The target was a RidA family protein from Alphaproteobacteria.

Target sequence: MPDDERVKALFTEWGFSDAVVTGDTVYLSGVVAALRPGETDLKLAYTRAMDRLGIILGRAGVTWDDVVEMTTYHTDIPGQMPTFKEVKHLYVKAPFPAWTAIGITRLVPDNGITEIKLVAKLPKKKDGSGTP

Starting nanobody (VHH), numbered sequentially along the chain: QVQLQESGGGLVEAGGSLRLSCLGSGLIASLEGMGWFRQAPGKEREFVASIEFLNSATNYADSVKGRFTISRDNAKNTVYLQMSSLKPEDTAVYYCAGFPYFEDTVWGQGTQVTVSS

Folding the sequences together gives this model.
């Protein structure tokens, strides 16, 4: 599927791209993990956010292994970090990206718990595709 | 903005079936998923089922597993709740919910489901 017109309408309204590639560097917009009404299991919010990030990475031609920097913004580090680390381990493997985690007052959606910002590097070409 | 319109509620005997529909209009692209909640008189609104647009994954409250099925028709911007083996305790107002990934949950107006014994 080329473009999803539904997703393009959102990006136009809010004025952002899900990822920007410049040179060999991929800058992803932050993705917010948010609890839904009545939801108490933080793993659900984090899994949805990480799955979305995985799709964005893939569209840019990179994987989780290509992520070099992760910044996370949490509304409640003591209550959230143990679960965030658990879910993160399912997607982010060694060698690990640089990681900064910061506490904040709130995110755009009221039920936002963490926003996750990634920077990745396009992999160097290794296959035999190059000629002259 | 997103507008949600439920339909399909009504009176049904215990053991019966109903199919609820939720038609979305407006900025549907802002949604990462949709779901159904219900509220019985004097109780808090409770989760029933959800579907993720990214991978079509579904989730259900324990009280409805095996009896209710959520599904989506992306071409019509519609989400369905097929309810089977209905029980009197399923009596409630059922609300469609949309889950935007940058904004708070969007709610429909609700549709009454009454299961008689």

Every structure and binding outcome described here was computed, not measured.

The first variant was E32Y, in CDR1, where the glutamate had formed salt bridges with target R36 and R48. Predicted binding after E32Y was far weaker, and the starting design remained the parent. No reliable pose emerged. Tyrosine is bulky and neutral, so it probably could not replace an acid between these arginines.

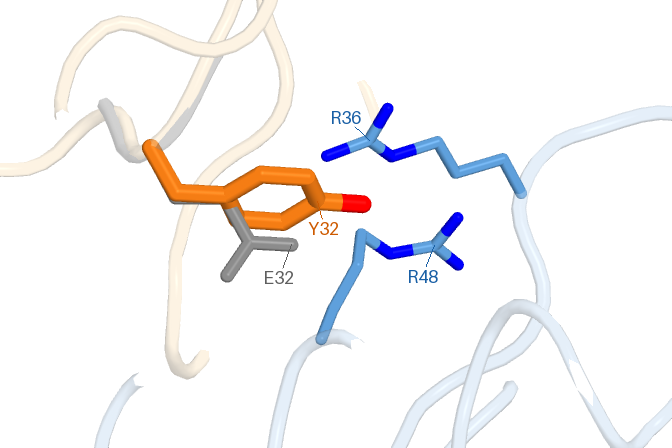
E32Y laid onto the parent's pose near target R36 and R48, with the old side chain gray, the new one orange and target residues blue. These views use one predicted model apiece and draw its polar contacts as dashes; some don't hold up in repeat predictions, and the text doesn't count them.

E52F+N59Y+F99E changed CDR2 and CDR3. Binder E52 had paired with target R36, F99 had rested against the same arginine, and N59 had made no consistent contact. Carrying these changes, the binder was predicted to bind far worse than the parent. Its placement was uncertain. Losing both charge pairing and aromatic packing at R36 was a plausible cause, though no change was isolated.

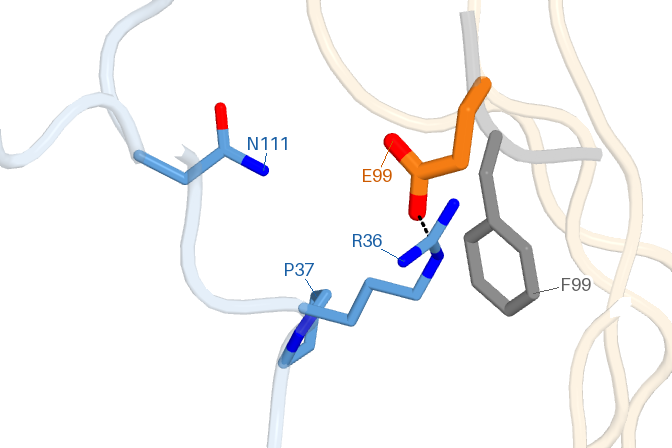
F99E with target R36, P37 and N111.

In G33I+S50A+Y101G, binder G33 (CDR1) and S50 (CDR2) had only grazed target R36, while Y101 (CDR3) had lain against target L10 and R52 and hydrogen-bonded to the latter. With these installed, the variant was modelled as a far inferior binder. It had no dependable pose. Removing the tyrosine ring or crowding R36 with isoleucine could each have contributed.

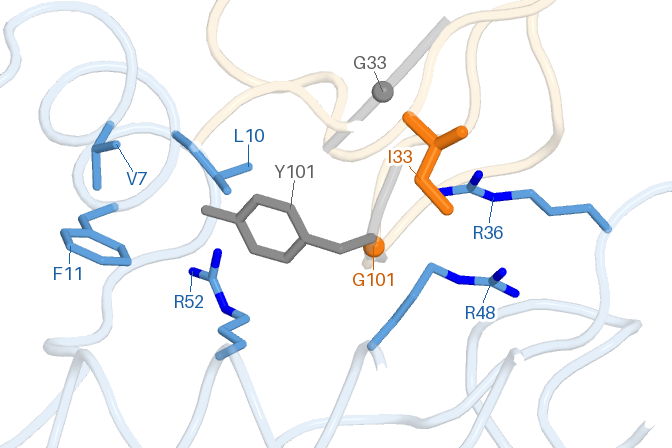
Y101G and G33I laid onto the parent's pose, with target L10, R36, R48 and R52.

T105I replaced a CDR3 threonine that had sat against target P37. Computed binding after T105I was weaker. Isoleucine still touched P37, so the contacts did not explain the loss. The position may prefer a small, polar side chain.

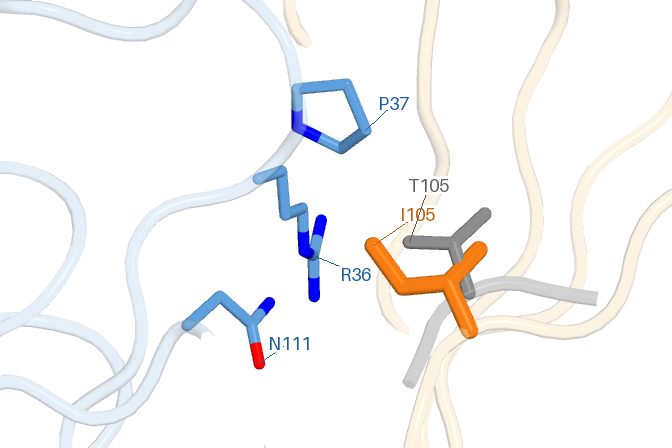
T105I with target R36, P37 and N111.

F102I altered the CDR3 residue that had nestled against target L10, W14 and F16. Carrying F102I, the binder was expected to bind better, and it became the parent. Isoleucine kept the same partners. A smaller aliphatic side chain may have fitted this hydrophobic patch more comfortably than a rigid ring.

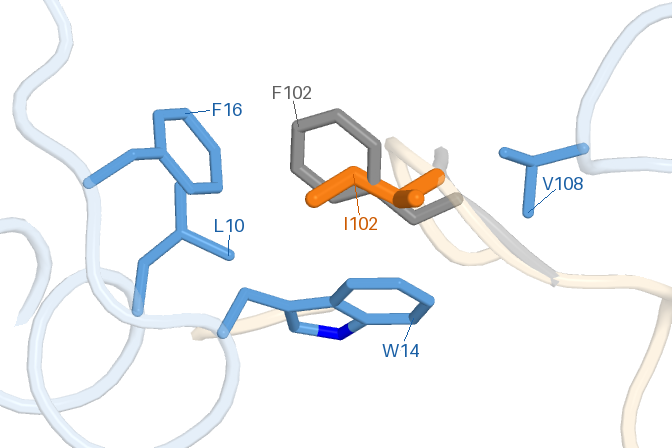
F102I with target L10, W14, F16 and V108.

I102R changed that isoleucine, with its contacts to target L10, W14 and F16. With I102R installed, the variant was a far inferior binder in the prediction. The arginine gave up those contacts and hydrogen-bonded to the backbone of target G30, while binder E32 lost its salt bridge to target R48. One polar bond was probably poor compensation for putting a charge into a nonpolar site.

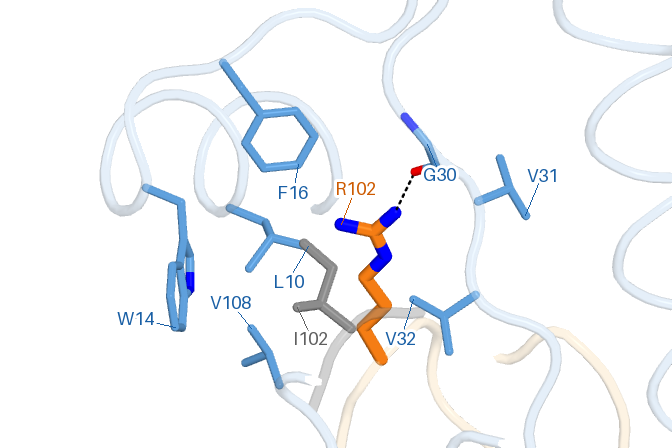
I102R with target L10, W14, F16 and G30.

F99W+Y101K+D104F lay entirely in CDR3. In the parent, F99 had touched target R36 and Y101 target R52. Binder D104 had leaned on target D110 and hydrogen-bonded to its backbone, despite their shared charge. Modelled binding after these changes was far weaker. The complex could not be placed reliably. Added bulk at 99 or the lost hydrogen bond at 104 might have been responsible, but their effects could not be separated from that of the lysine.

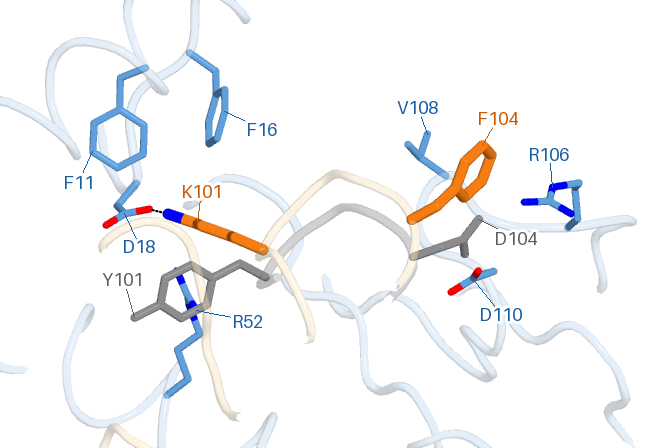
Y101K and D104F with target D18, R52 and D110.

T105M returned to the threonine beside target P37. Carrying T105M, the binder was computed to bind far worse than the parent. Methionine also reached P37, so again the contacts offered no explanation. Together with T105I, this suggested that larger, greasier side chains did not suit the position.

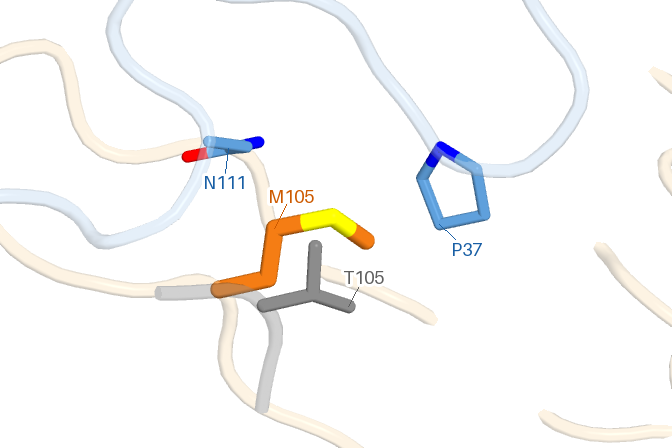
T105M with target P37 and N111.

A29G removed a CDR1 methyl group that had no persistent target contact in this parent. With A29G installed, the variant was predicted to be a roughly equivalent binder, and the change was not kept. Glycine brushed target R6 and V7. In the framework, binder R72 gained a salt bridge to target D3 but also came near the like-charged R6, and binder N74 gained a backbone hydrogen bond with R6. These gains and costs may have balanced.

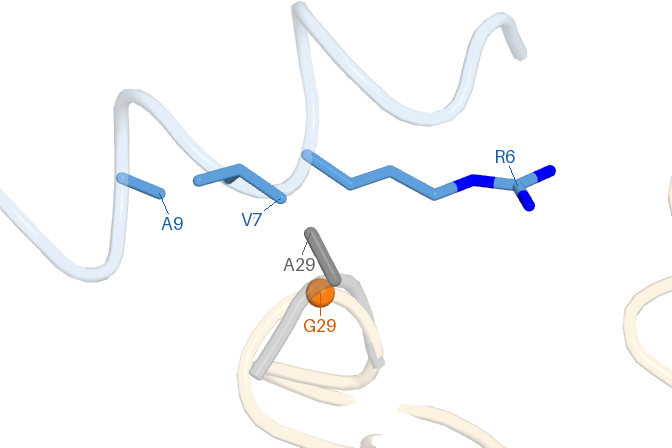
A29G with target R6, V7 and A9.

S50E+Y101R+D104N changed the serine at the edge of target R36, the tyrosine against target R52 and the aspartate beside target D110. Predicted binding after these changes was stronger, and all three passed into the new parent. Binder E50 formed a salt bridge with R36, although it lay near target E39. Binder R101 paired with target D18 and lay along L10 and R52, despite sharing the charge of R52. Binder N104 kept the backbone hydrogen bond to D110 and added one to its side chain, without the earlier repulsion. Binder E32 lost its bridge to target R48. Better charge matching overall was the likely reason, but no single change could be credited.

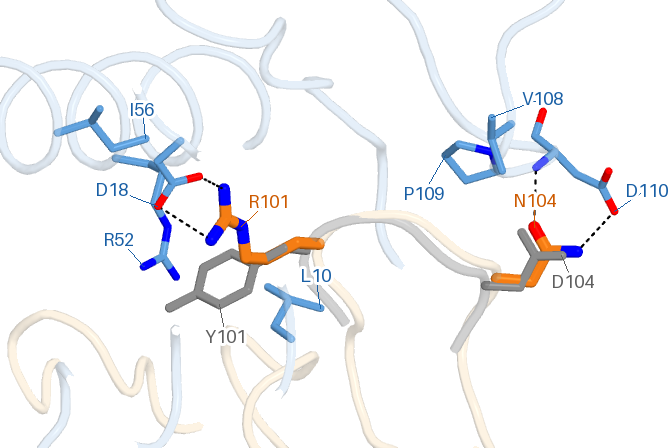
Y101R and D104N with target L10, D18, R52 and D110.

In E50S+R101I+I102F, binder E50 had bridged to target R36, R101 had bridged to target D18 while touching L10 and R52, and I102 had contacted target W14, F16 and V108. Carrying this set, the binder was expected to bind worse than the parent. Serine only skimmed R36, isoleucine kept just R52, and phenylalanine met L10, W14 and F16. Binder L27 also lost contact with target L10. The missing salt bridges probably mattered, as may the return to phenylalanine, which had been less favorable before.

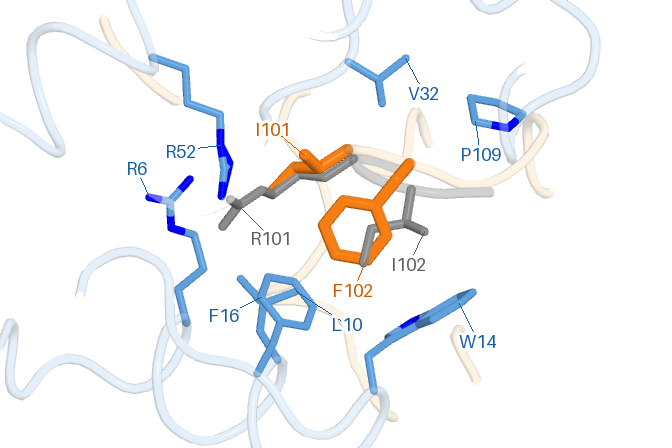
I102F and R101I with target L10, W14, F16 and R52.

G33N+E52D+I102G touched every CDR. Binder G33 had been at the fringe of target R36, E52 had paired with R36 and rested on R48, and I102 had occupied the patch of target W14, F16 and V108. With these installed, the variant was modelled as a far inferior binder. No trustworthy pose was found. Glycine would leave the hydrophobic patch empty, and the shorter aspartate might not reach R36, but the causes remained entangled.

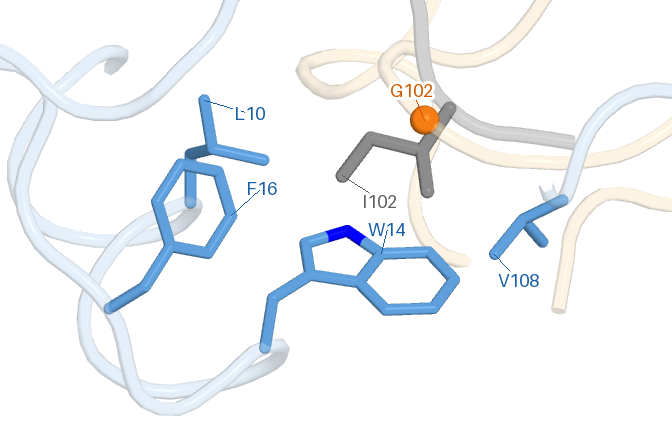
I102G with target L10, W14, F16 and V108.

A29G was tried again, now in a parent whose alanine pressed against target R6. Computed binding after A29G was stronger, and this variant became the parent. Glycine lightly touched target R6, V7 and L10. Binder R72 gained the salt bridge to target D3, and N74 the backbone hydrogen bond with R6. Removing the methyl group may have let CDR1 and the neighboring framework settle against this helix. The earlier neutral result suggested that the benefit depended on the rest of the binder.

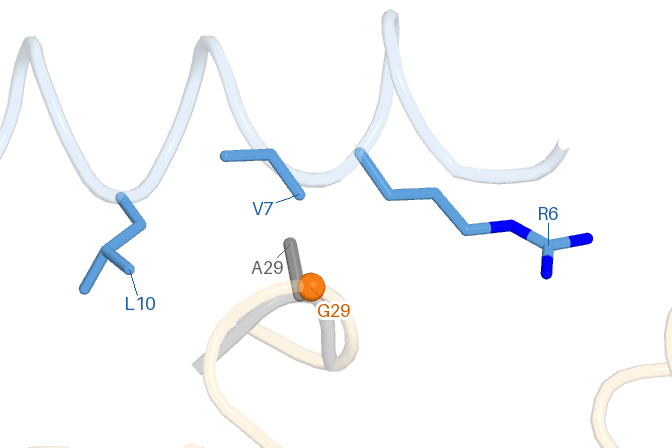
A29G with target R6, V7 and L10.

F99L replaced the CDR3 ring that had covered target R36 and P37. Carrying F99L, the binder was predicted to bind far worse than the parent. Leucine retained R36 but not P37, and binder E52 lost its salt bridge to R36. The phenyl ring may have held that arginine in position for the binder's acids.

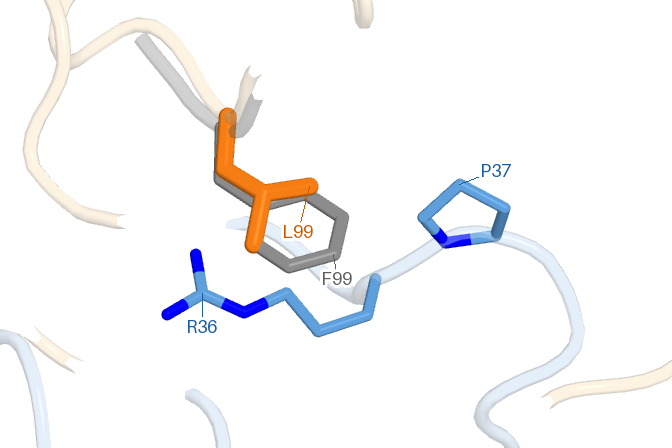
F99L with target R36 and P37.

G29K added a long side chain where glycine had just reached target R6, V7 and L10. With G29K installed, the variant was an inferior binder in the model. Lysine made a salt bridge with target E13, but binder L27 lost its packing against target A9 and E13, and N74 lost a hydrogen bond to R6. The new ion pair apparently came at the cost of a close fit along the helix.

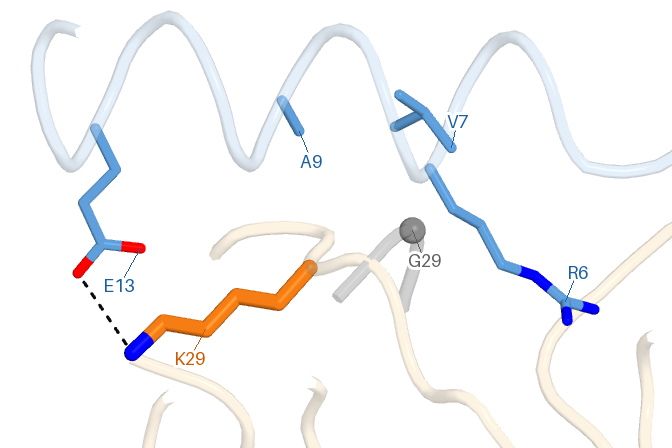
G29K with target R6, V7, A9 and E13.

I102L exchanged the isoleucine against target W14, F16 and V108 for its isomer. Expected binding after I102L was about the same, and isoleucine stayed. Leucine held W14 and F16 but not V108. Size and hydrophobicity seemed to matter more here than the position of the branch.

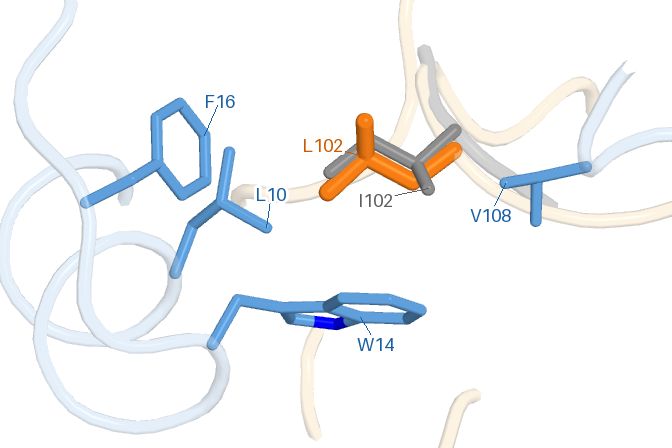
I102L with target L10, W14, F16 and V108.

F99G removed the side chain that had lain over target R36 and P37. Carrying F99G, the binder was computed to bind far worse than the parent. It had no well-defined pose. As with leucine, the loss of the ring was the likely cause, and glycine may also have loosened CDR3.

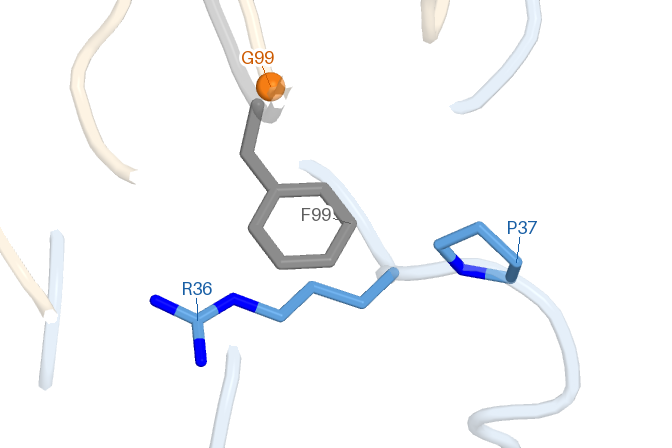
F99G with target R36 and P37.

G29R+F99L+I102R changed the glycine near target R6, V7 and L10, the ring on target R36 and P37, and the isoleucine on target W14, F16 and V108. With these installed, the variant was predicted to be a far inferior binder. Its pose was unresolved. F99L and I102R had each been very unfavorable alone, so little could be concluded about G29R.

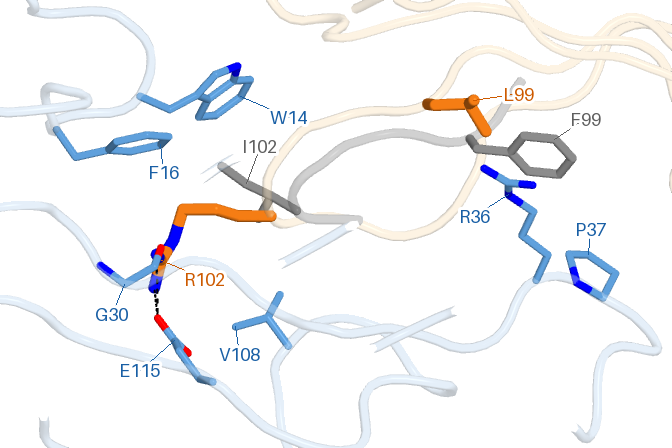
I102R and F99L with target W14, F16, R36 and P37.

The best design overall carried A29G+S50E+Y101R+F102I+D104N. It was predicted to bind far better than the starting nanobody, with a confidently modelled interface.

Final sequence: QVQLQESGGGLVEAGGSLRLSCLGSGLIGSLEGMGWFRQAPGKEREFVAEIEFLNSATNYADSVKGRFTISRDNAKNTVYLQMSSLKPEDTAVYYCAGFPRIENTVWGQGTQVTVSS

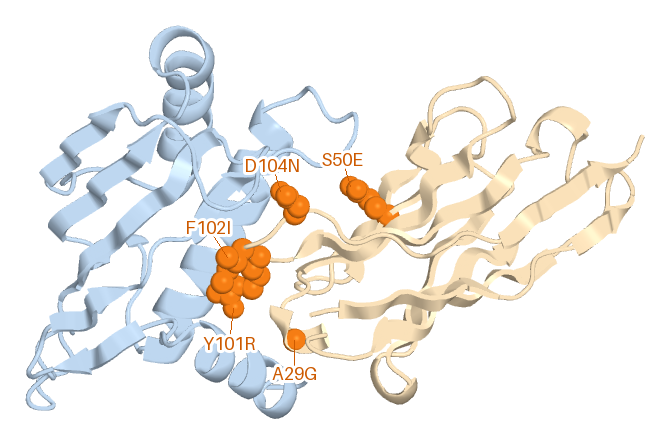
The whole final complex, with the target pale blue, the binder pale orange and the side chains that differ from the start as orange spheres.

The predictions favored a binder that surrounded target R36 with glutamates at 32, 50 and 52 and a phenylalanine at 99. Single changes supported E32 and F99, whereas positions 50 and 52 were only varied in combination. The target's hydrophobic patch of W14, F16 and V108 favored a medium aliphatic side chain at binder 102, either isoleucine or leucine. Arginine at 101, pairing with target D18, and neutral asparagine at 104, hydrogen-bonding to target D110, were favored as a set with E50.

Along the target helix from R6 to E13, the models preferred glycine at binder 29 once that set was present, with binder L27 and I28 against the helix and framework R72, N74 and N77 engaging target D3 and R6. Target P37 was best served by threonine at 105, alongside binder F37, F99 and W107. The predictions argued against replacing the acid at 32 with tyrosine, shrinking the ring at 99, putting a charge at 102, using larger hydrophobic residues at 105, or adding a long side chain at 29, even one that gained a salt bridge.